# Designing a minibinder against gas vesicle protein G

The target is gas vesicle protein G from Streptomyces sp.

Target sequence: MGLLGELLLLPAAPLRGTAWVLRQVVAEAERQYYDPAAVQRELARLNELLEAGEIDEEEFDRREDELLDRLEKGPRQS

Starting binder: SEARETVERLLETAAEEIDRVGPELALEVFAATSHRVREIAEEDGDEELYEEAVRFLREHVRRKLRQ

Modelled complex:
């Protein structure tokens, strides 16, 4: 069992978990072709339309899903 | 499995981050986490893991954004 060598990496293992999350956020921000700020602004606009009664909840849900789908699929079209 | 445990820890961390940050950063965390889960699921050959994980993330982000 080489897992005891893994215990010597415990400072690296917690850092790897935290660093992994931070690296994912930073890497995606650096490589993010999509603009989360633009998506957030559009979602805010959709919410205002919903509150004003110009769209209903069903249309809001549909448009929200399209925006989230864009972010989920991302600019990497592999 | 190791991949499933890794994804579970990732989702837990991502959900906490989404809750702590504003909407724009929450969307960035959502996107980055979804992409990382895809990589892990593809490496392990477990497409159901990806589908389950992203469904959880999407619901979490939707609740965040609707508050």
């Amino acid at each position: 069992m080489g897992l005891l060598g893994e215990l010597l990496l415990l400072p690296a293992a917690p850092l790897r978990g935290t660093a992994w999350v931070l690296r994912q956020v930073v890497a995606e921000a650096e490589r993010q072709y999509y603009d989360p700020a633009a998506v957030q602004r559009e979602l805010a606009r959709l919410n205002e339309l919903l509150e004003a009664g110009e769209i209903d909840e069903e249309e809001f849900d549909r448009r929200e899903d399209e925006l989230l789908d864009r972010l989920e699929k991302g600019p990497r079209q592999s | 499995s190791e991949a499933r445990e890794t994804v579970e820890r990732l989702l837990e961390t991502a959900a906490e981050e989404i809750d702590r940050v504003g909407p724009e950063l929450a969307l960035e965390v959502f996107a980055a986490t979804s992409h990382r889960v895809r990589e892990i699921a593809e490496e392990d050959g477990d497409e159901e893991l990806y589908e389950e994980a992203v469904r959880f993330l999407r619901e979490h982000v939707r609740r965040k954004l609707r508050q």

All structures and effects described here are computed predictions, without experimental confirmation.

## Step 1: E24L/E39D/D44A

Let's talk about E24L/E39D/D44A, on binder helix 2. E24 rests against target A37, E39 forms a salt bridge with target R76, and D44 has no lasting target contact. The set is predicted to help binding and becomes the parent, the design that subsequent edits build on.

L24 covers target P36 as well as A37, D39 keeps the bridge, and A44 stays off the interface. Leucine plausibly suits this nonpolar patch better than glutamate, though its contribution is not isolated.

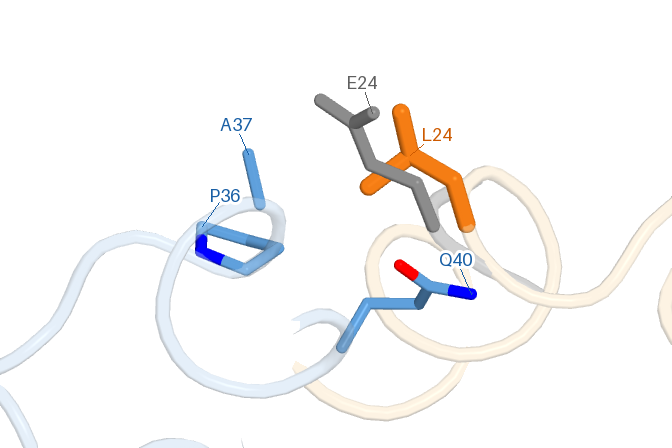
E24L beside target P36, A37 and Q40, with the old side chain gray, the new one orange and target residues blue. In every panel, a dashed line is a polar contact in that particular model; the text counts only contacts that most of the models share.

## Step 2: A31S/L65W

Binder A31 sits against target L71, while L65, on helix 3, grazes target L43 and E64. With A31S/L65W, the binder may well bind far less avidly, so the parent stays.

No reliable pose emerges. Serine may be too polar beside leucine, or tryptophan too bulky for its site.

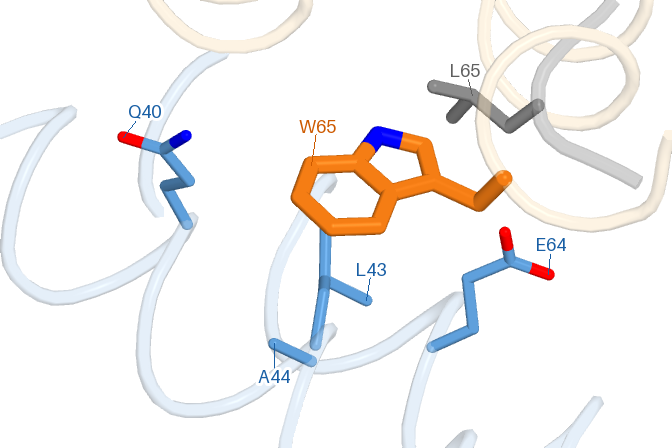
L65W with target Q40, L43, A44 and E64.

## Step 3: L24E/S34A/H35Q

Binder L24 covers target P36 and A37, and S34 touches target E72. Binder H35 hydrogen-bonds to the target backbone at L71 and E72 and leans on R76. L24E/S34A/H35Q is likely very detrimental to predicted binding and is dropped.

E24 trades target P36 for Q40, A34 still touches target E72, and Q35 bonds only to target L71. Binder D39 also loses its salt bridge. New contacts with target K73 and S78 apparently cannot compensate.

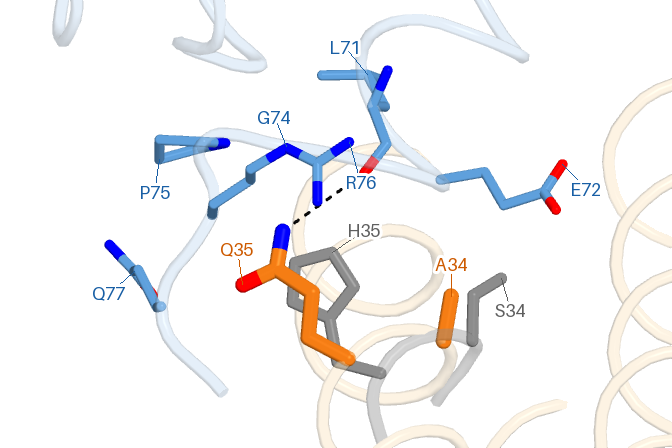
H35Q and S34A with target L71, E72 and G74 through Q77.

## Step 4: F30A/H35E/V37I

Binder F30 lies across target L68, L71 and E72, H35 holds the target backbone, and V37 makes no stable contact. Relative to the parent, F30A/H35E/V37I greatly weakens the predicted association and is discarded.

The binder's placement becomes uncertain. Alanine removes a broad packing surface and glutamate brings negative charge toward backbone carbonyls, so either could be responsible.

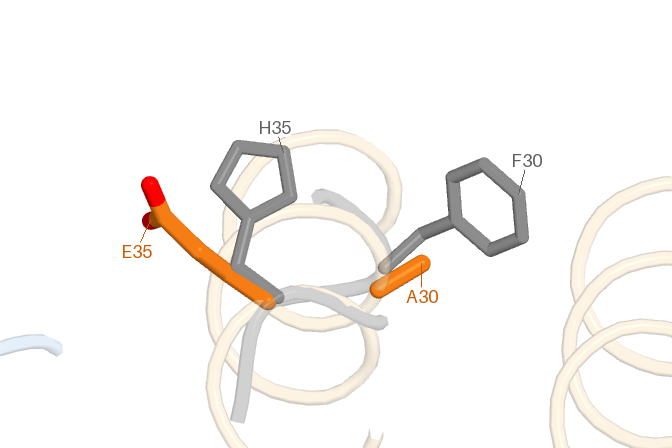
H35E and F30A, with the old binder overlaid on the new pose and no target residue near enough to draw.

## Step 5: H35E/R58I

Binder H35 bonds to the end of a target helix, while R58 pairs with target D65, D69 and E72 and lies against L68. After H35E/R58I, the binder is expected to bind much more loosely, and the parent stands.

There is no dependable pose to inspect. Removing a positive charge and adding a negative one probably suits this acidic surface poorly.

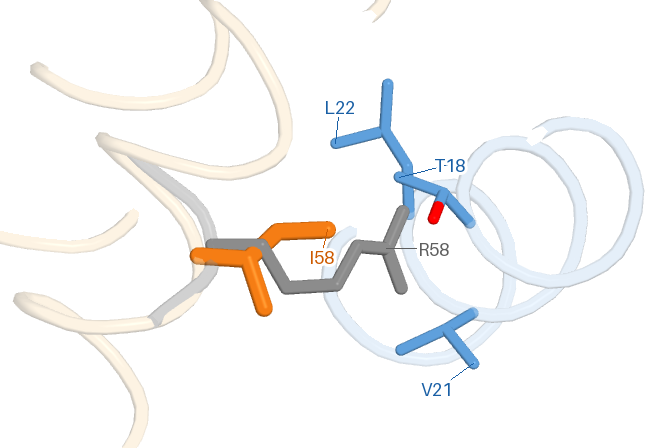
R58I with target T18, V21 and L22, the old binder overlaid on the new pose.

## Step 6: A31L/S34K/Y50V

Let's talk about A31L/S34K/Y50V. Binder A31 meets target L71, while S34 and Y50 meet target E72, the tyrosine through a hydrogen bond. The set is predicted to hurt binding badly and is not kept.

The new contacts are uncertain. Larger residues at 31 and 34 may hold the helices apart, and valine cannot replace the tyrosine's hydrogen bond.

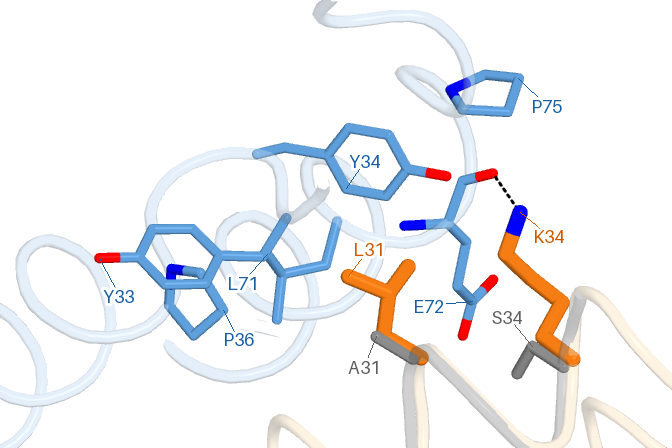
A31L and S34K with target Y33, Y34, P36, L71, E72 and P75, the old binder overlaid on the new pose.

## Step 7: L24E/H35Q/D39E

Binder L24 covers target P36 and A37, H35 bonds to the target backbone, and D39 pairs with target R76. With L24E/H35Q/D39E, the modelled binder may well bind far less avidly, so the parent remains.

E24 touches only target A37, Q35 merely brushes target L71 through G74, and E39 has no steady partner. As in step 3, glutamine seems a poor substitute for histidine, but both steps also remove binder L24.

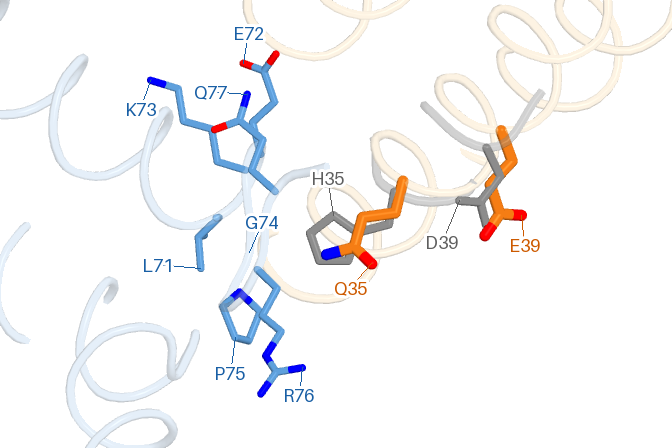
H35Q and D39E with target L71 through Q77.

## Step 8: V54H/L65H

On binder helix 3, V54 touches target E72 and L65 lightly meets target L43 and E64. V54H/L65H is predicted to be strongly detrimental relative to the parent and is set aside.

No trustworthy arrangement is found. Polar rings may fit poorly where aliphatic side chains sat.

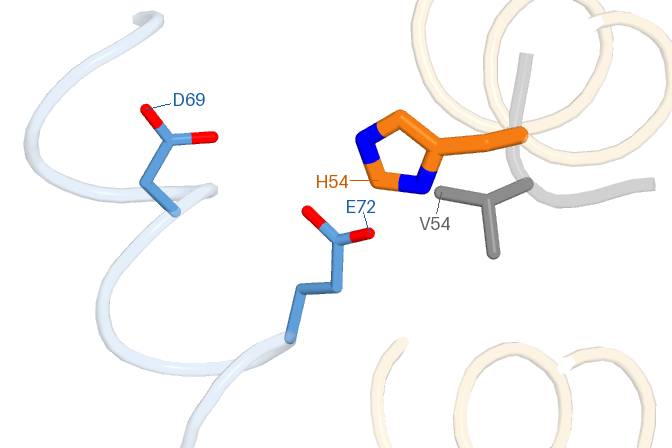
V54H with target D69 and E72.

## Step 9: L27R/D39E

Binder L27 nestles among target Q40, L43 and L71, and D39 bridges to target R76. Relative to the parent, L27R/D39E sharply weakens the computed association and is dropped.

The pose is unresolved. A charge pushed between target leucines is the likelier problem, since E39 forms a salt bridge in the starting binder, but the edits are not separated.

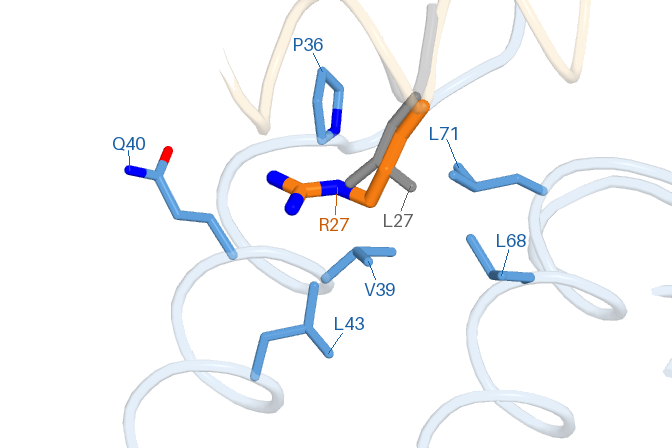
L27R with target P36, V39, Q40, L43, L68 and L71, the old binder overlaid on the new pose.

## Step 10: H35I/R38D/Y50K

Binder H35 bonds to the target backbone at L71 and E72, and binder R38 does so at E72 and G74. Binder Y50 also bonds to target E72. After H35I/R38D/Y50K, binding is expected to be much looser, and the parent is retained.

The binder cannot be placed with confidence. Isoleucine and aspartate side chains cannot donate hydrogen bonds, which may undo this network.

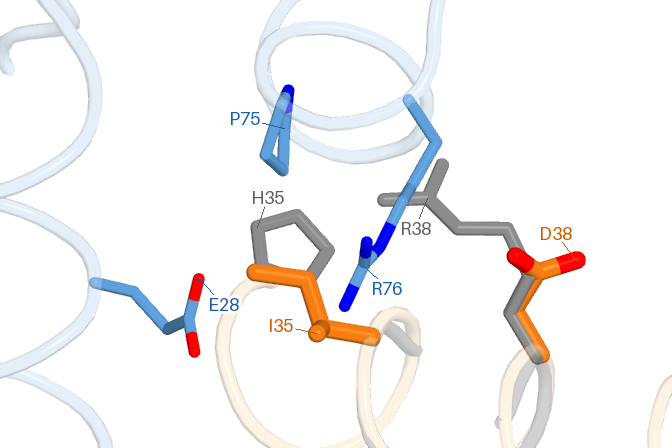
H35I and R38D with target E28, P75 and R76, the old binder overlaid on the new pose.

## Step 11: E28W/Y50H/R62H

Let's talk about E28W/Y50H/R62H. Binder E28 touches target P36, Y50 bonds to target E72, and R62 pairs with target D61 and E64. The set is predicted to hurt binding greatly and is discarded.

W28 adds contacts with target M1 and G2, but H50 scarcely reaches target E72, and H62 replaces the salt bridges with a hydrogen bond to target E64. Histidine may be too short at both sites, and too weakly charged at 62.

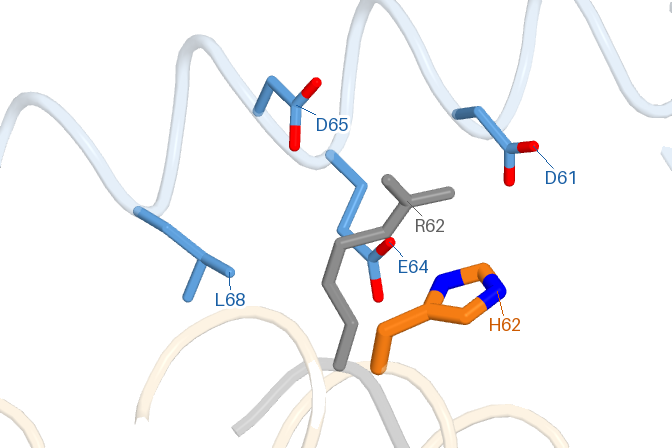
R62H with target D61, E64, D65 and L68.

## Step 12: H35S/V54N/V61F

Binder H35 holds the target backbone, while V54 and V61 rest on target E72 and L68, respectively. With H35S/V54N/V61F, the modelled binder may well bind far less avidly, so the edits are left behind.

No credible pose shows why. Serine may lack reach, asparagine may be too polar, or phenylalanine may crowd the interface.

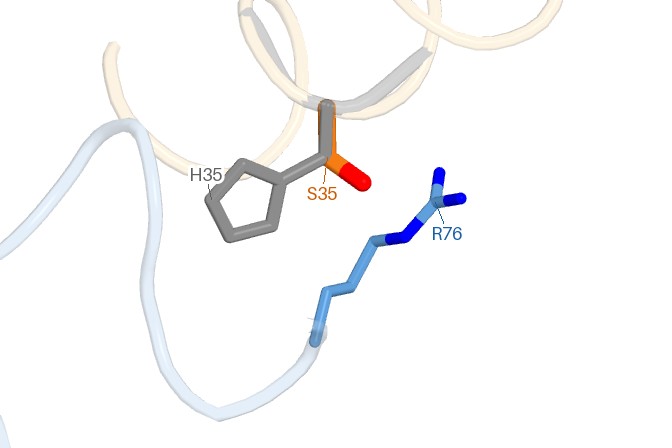
H35S with target R76, the old binder overlaid on the new pose.

## Step 13: L27F/E42D/R62K

Binder L27 fits against target Q40, L43 and L71. Binder E42 pairs with target R76, and R62 with target D61 and E64. L27F/E42D/R62K is likely very detrimental to predicted binding, and the parent stays.

The resulting geometry is unreliable. Each edit preserves charge or hydrophobicity, which suggests that shape and length matter too.

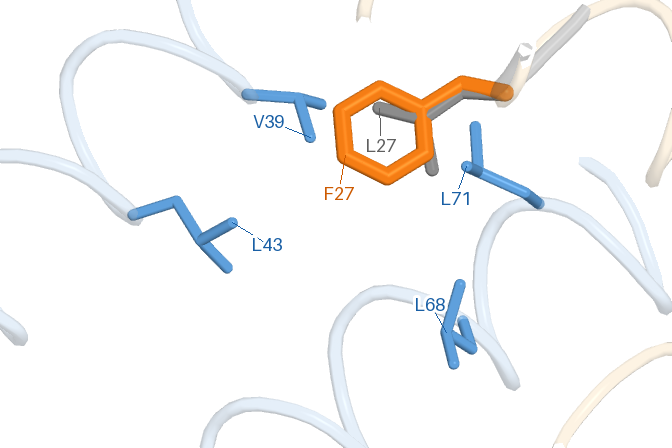
L27F with target V39, L43, L68 and L71, the old binder overlaid on the new pose.

## Step 14: P23V/A32E/V54M

Binder P23 only skims target Q40, A32 has no regular partner, and V54 touches target E72. Relative to the parent, P23V/A32E/V54M strengthens the predicted association and is carried forward.

V23 settles against target Q40, M54 stays on target E72, and E32 remains off the interface. Binder H35 gains a backbone bond to target G74, R62 a bridge to target D65, and L65 firmer contact with target L43. The helices may seat better overall, though no single edit can be credited.

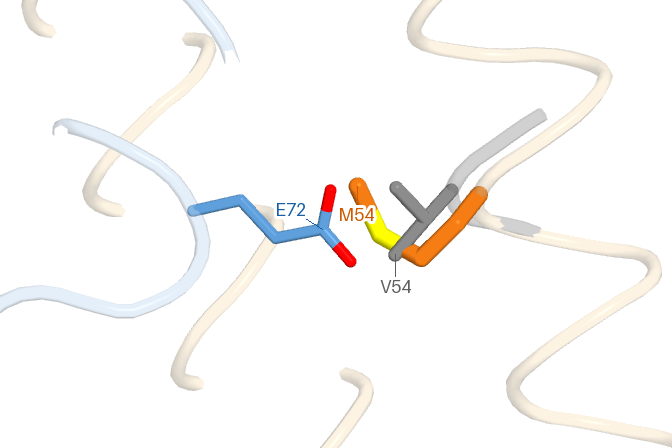
V54M with target E72.

## Step 15: T6I/I40V

Neither T6, on binder helix 1, nor I40, on helix 2, consistently touches the target. After T6I/I40V, the binder is expected to bind about as before, and the parent is unchanged.

The new residues also stay clear of the target, which probably explains the neutral result despite some shifted contacts elsewhere.

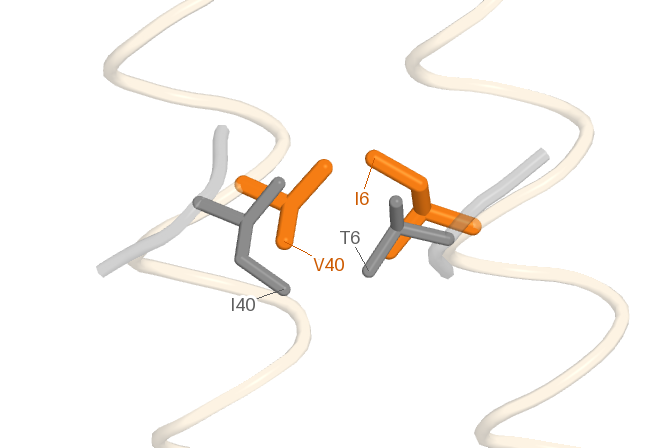
T6I and I40V, with no target residue near enough to draw.

## Step 16: E28W/R66K

Let's talk about E28W/R66K. Binder E28 lies against target P36, and R66 bridges target D61 and E64. The pair is predicted to hurt binding and is dropped.

W28 touches target P36 and Q77, while K66 pairs only with target D61. Arginine's broad charged group may span neighboring acids better than lysine. As in step 11, extra tryptophan contacts come with no net gain.

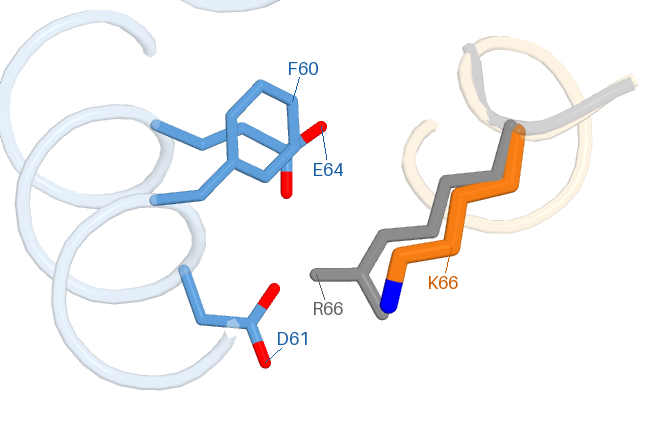
R66K with target F60, D61 and E64.

## Step 17: L25G/V61I

Binder L25 makes no lasting target contact, and V61 rests on target L68. With L25G/V61I, the modelled binder may well bind slightly more avidly, and it becomes the parent.

I61 still meets target L68, and G25 stays off the interface. Isoleucine might fill the space a little better, but the unchanged contacts do not explain the gain.

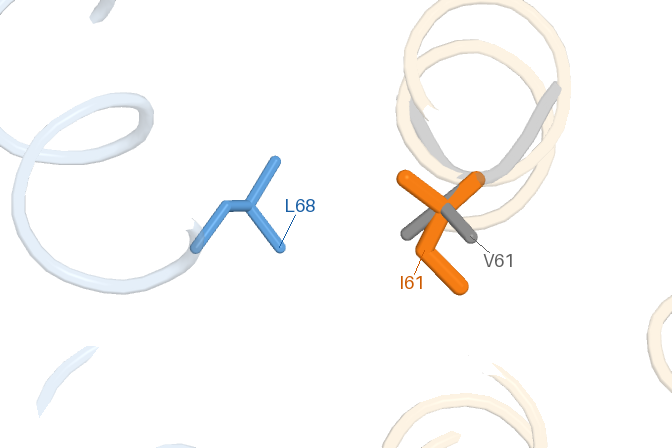
V61I with target L68.

## Step 18: L24E/M54V

Binder L24 covers target P36 and A37, and M54 lies against target E72. L24E/M54V, which restores the starting residues, is predicted to be detrimental relative to the parent and is not adopted.

E24 loses target P36, V54 keeps target E72, and binder H35 loses its bond to target G74. This mirrors steps 1 and 14, suggesting that L24, M54 or both contribute.

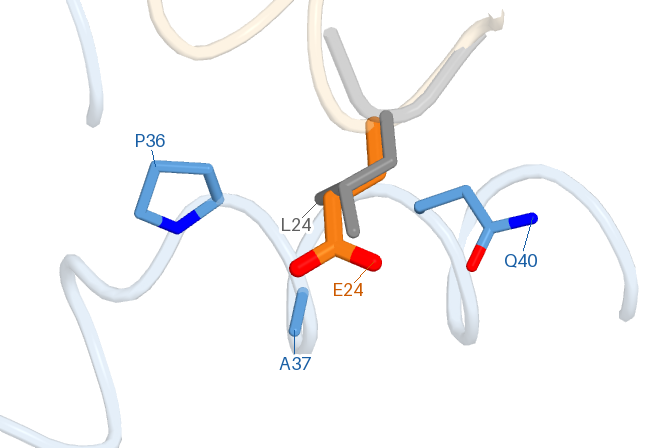
L24E with target P36, A37 and Q40.

## Step 19: V23H/H35D

Binder V23 sits on target Q40, while H35 hydrogen-bonds with target L71, E72, G74 and R76. After V23H/H35D, the binder is expected to bind more loosely, so the parent stands.

H23 only grazes target Q40, D35 hardly reaches target E72, and binder D39 loses its bridge to target R76. Aspartate's inability to donate hydrogen bonds to carbonyls is a plausible contributor.

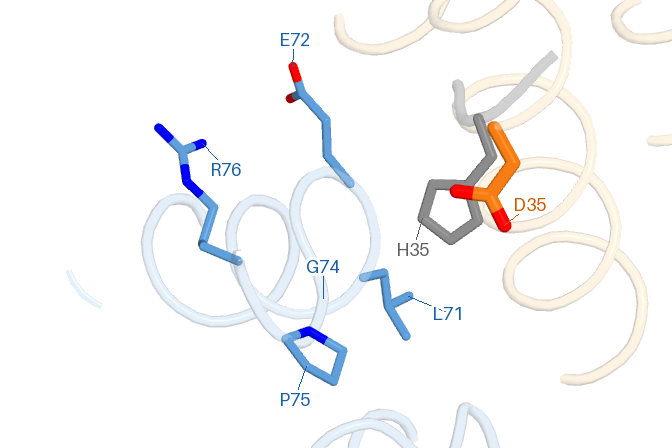
H35D with target L71, E72, G74, P75 and R76.

## The final design and what the target wants

The best design comes from step 17 and carries P23V/E24L/L25G/A32E/E39D/D44A/V54M/V61I. It is predicted to bind far better than the start, with moderate confidence in the modelled interface.

Final binder: SEARETVERLLETAAEEIDRVGVLGALEVFAETSHRVRDIAEEAGDEELYEEAMRFLREHIRRKLRQ

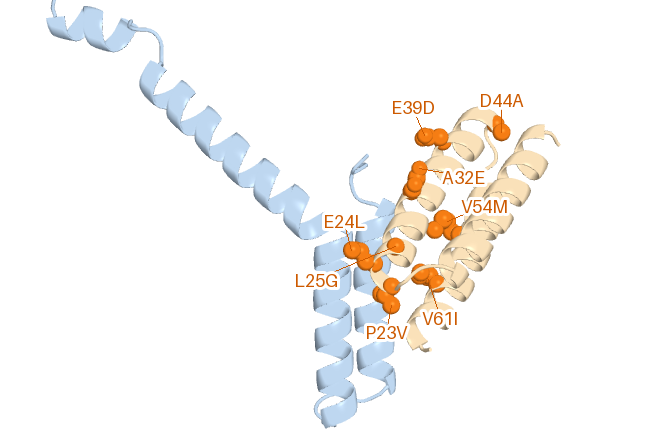
The final complex, with the target pale blue, the binder pale orange and side chains that differ from the start as orange spheres.

Because the edits come in groups, preferences at single positions are inferences. The predictions favor a nonpolar face on binder helix 2: valine at 23 and leucine at 24 against target P36, A37 and Q40, and leucine at 27, phenylalanine at 30 and a small alanine at 31 against the target patch of V39, L43, L68 and L71. On helix 3, they favor nonpolar, nonaromatic residues, with M54 on target E72, I61 on target L68 and L65 on target L43.

Around that core, they favor hydrogen-bond donors and complementary charges. Binder H35 and R38 hold the backbone where the target helix ends, Y50 bonds to target E72, and D39 pairs with target R76. Binder arginines at 58, 62 and 66 follow the target's acidic stripe of D61, E64, D65, D69 and E72.

The predictions argue against replacing binder H35, since every variant lacking it fares worse. They also disfavor charge at binder positions 24 and 27, extra bulk at 27, 28 and 31, polar residues at 54 and 65, and shorter substitutes for F30, Y50 or the interface arginines.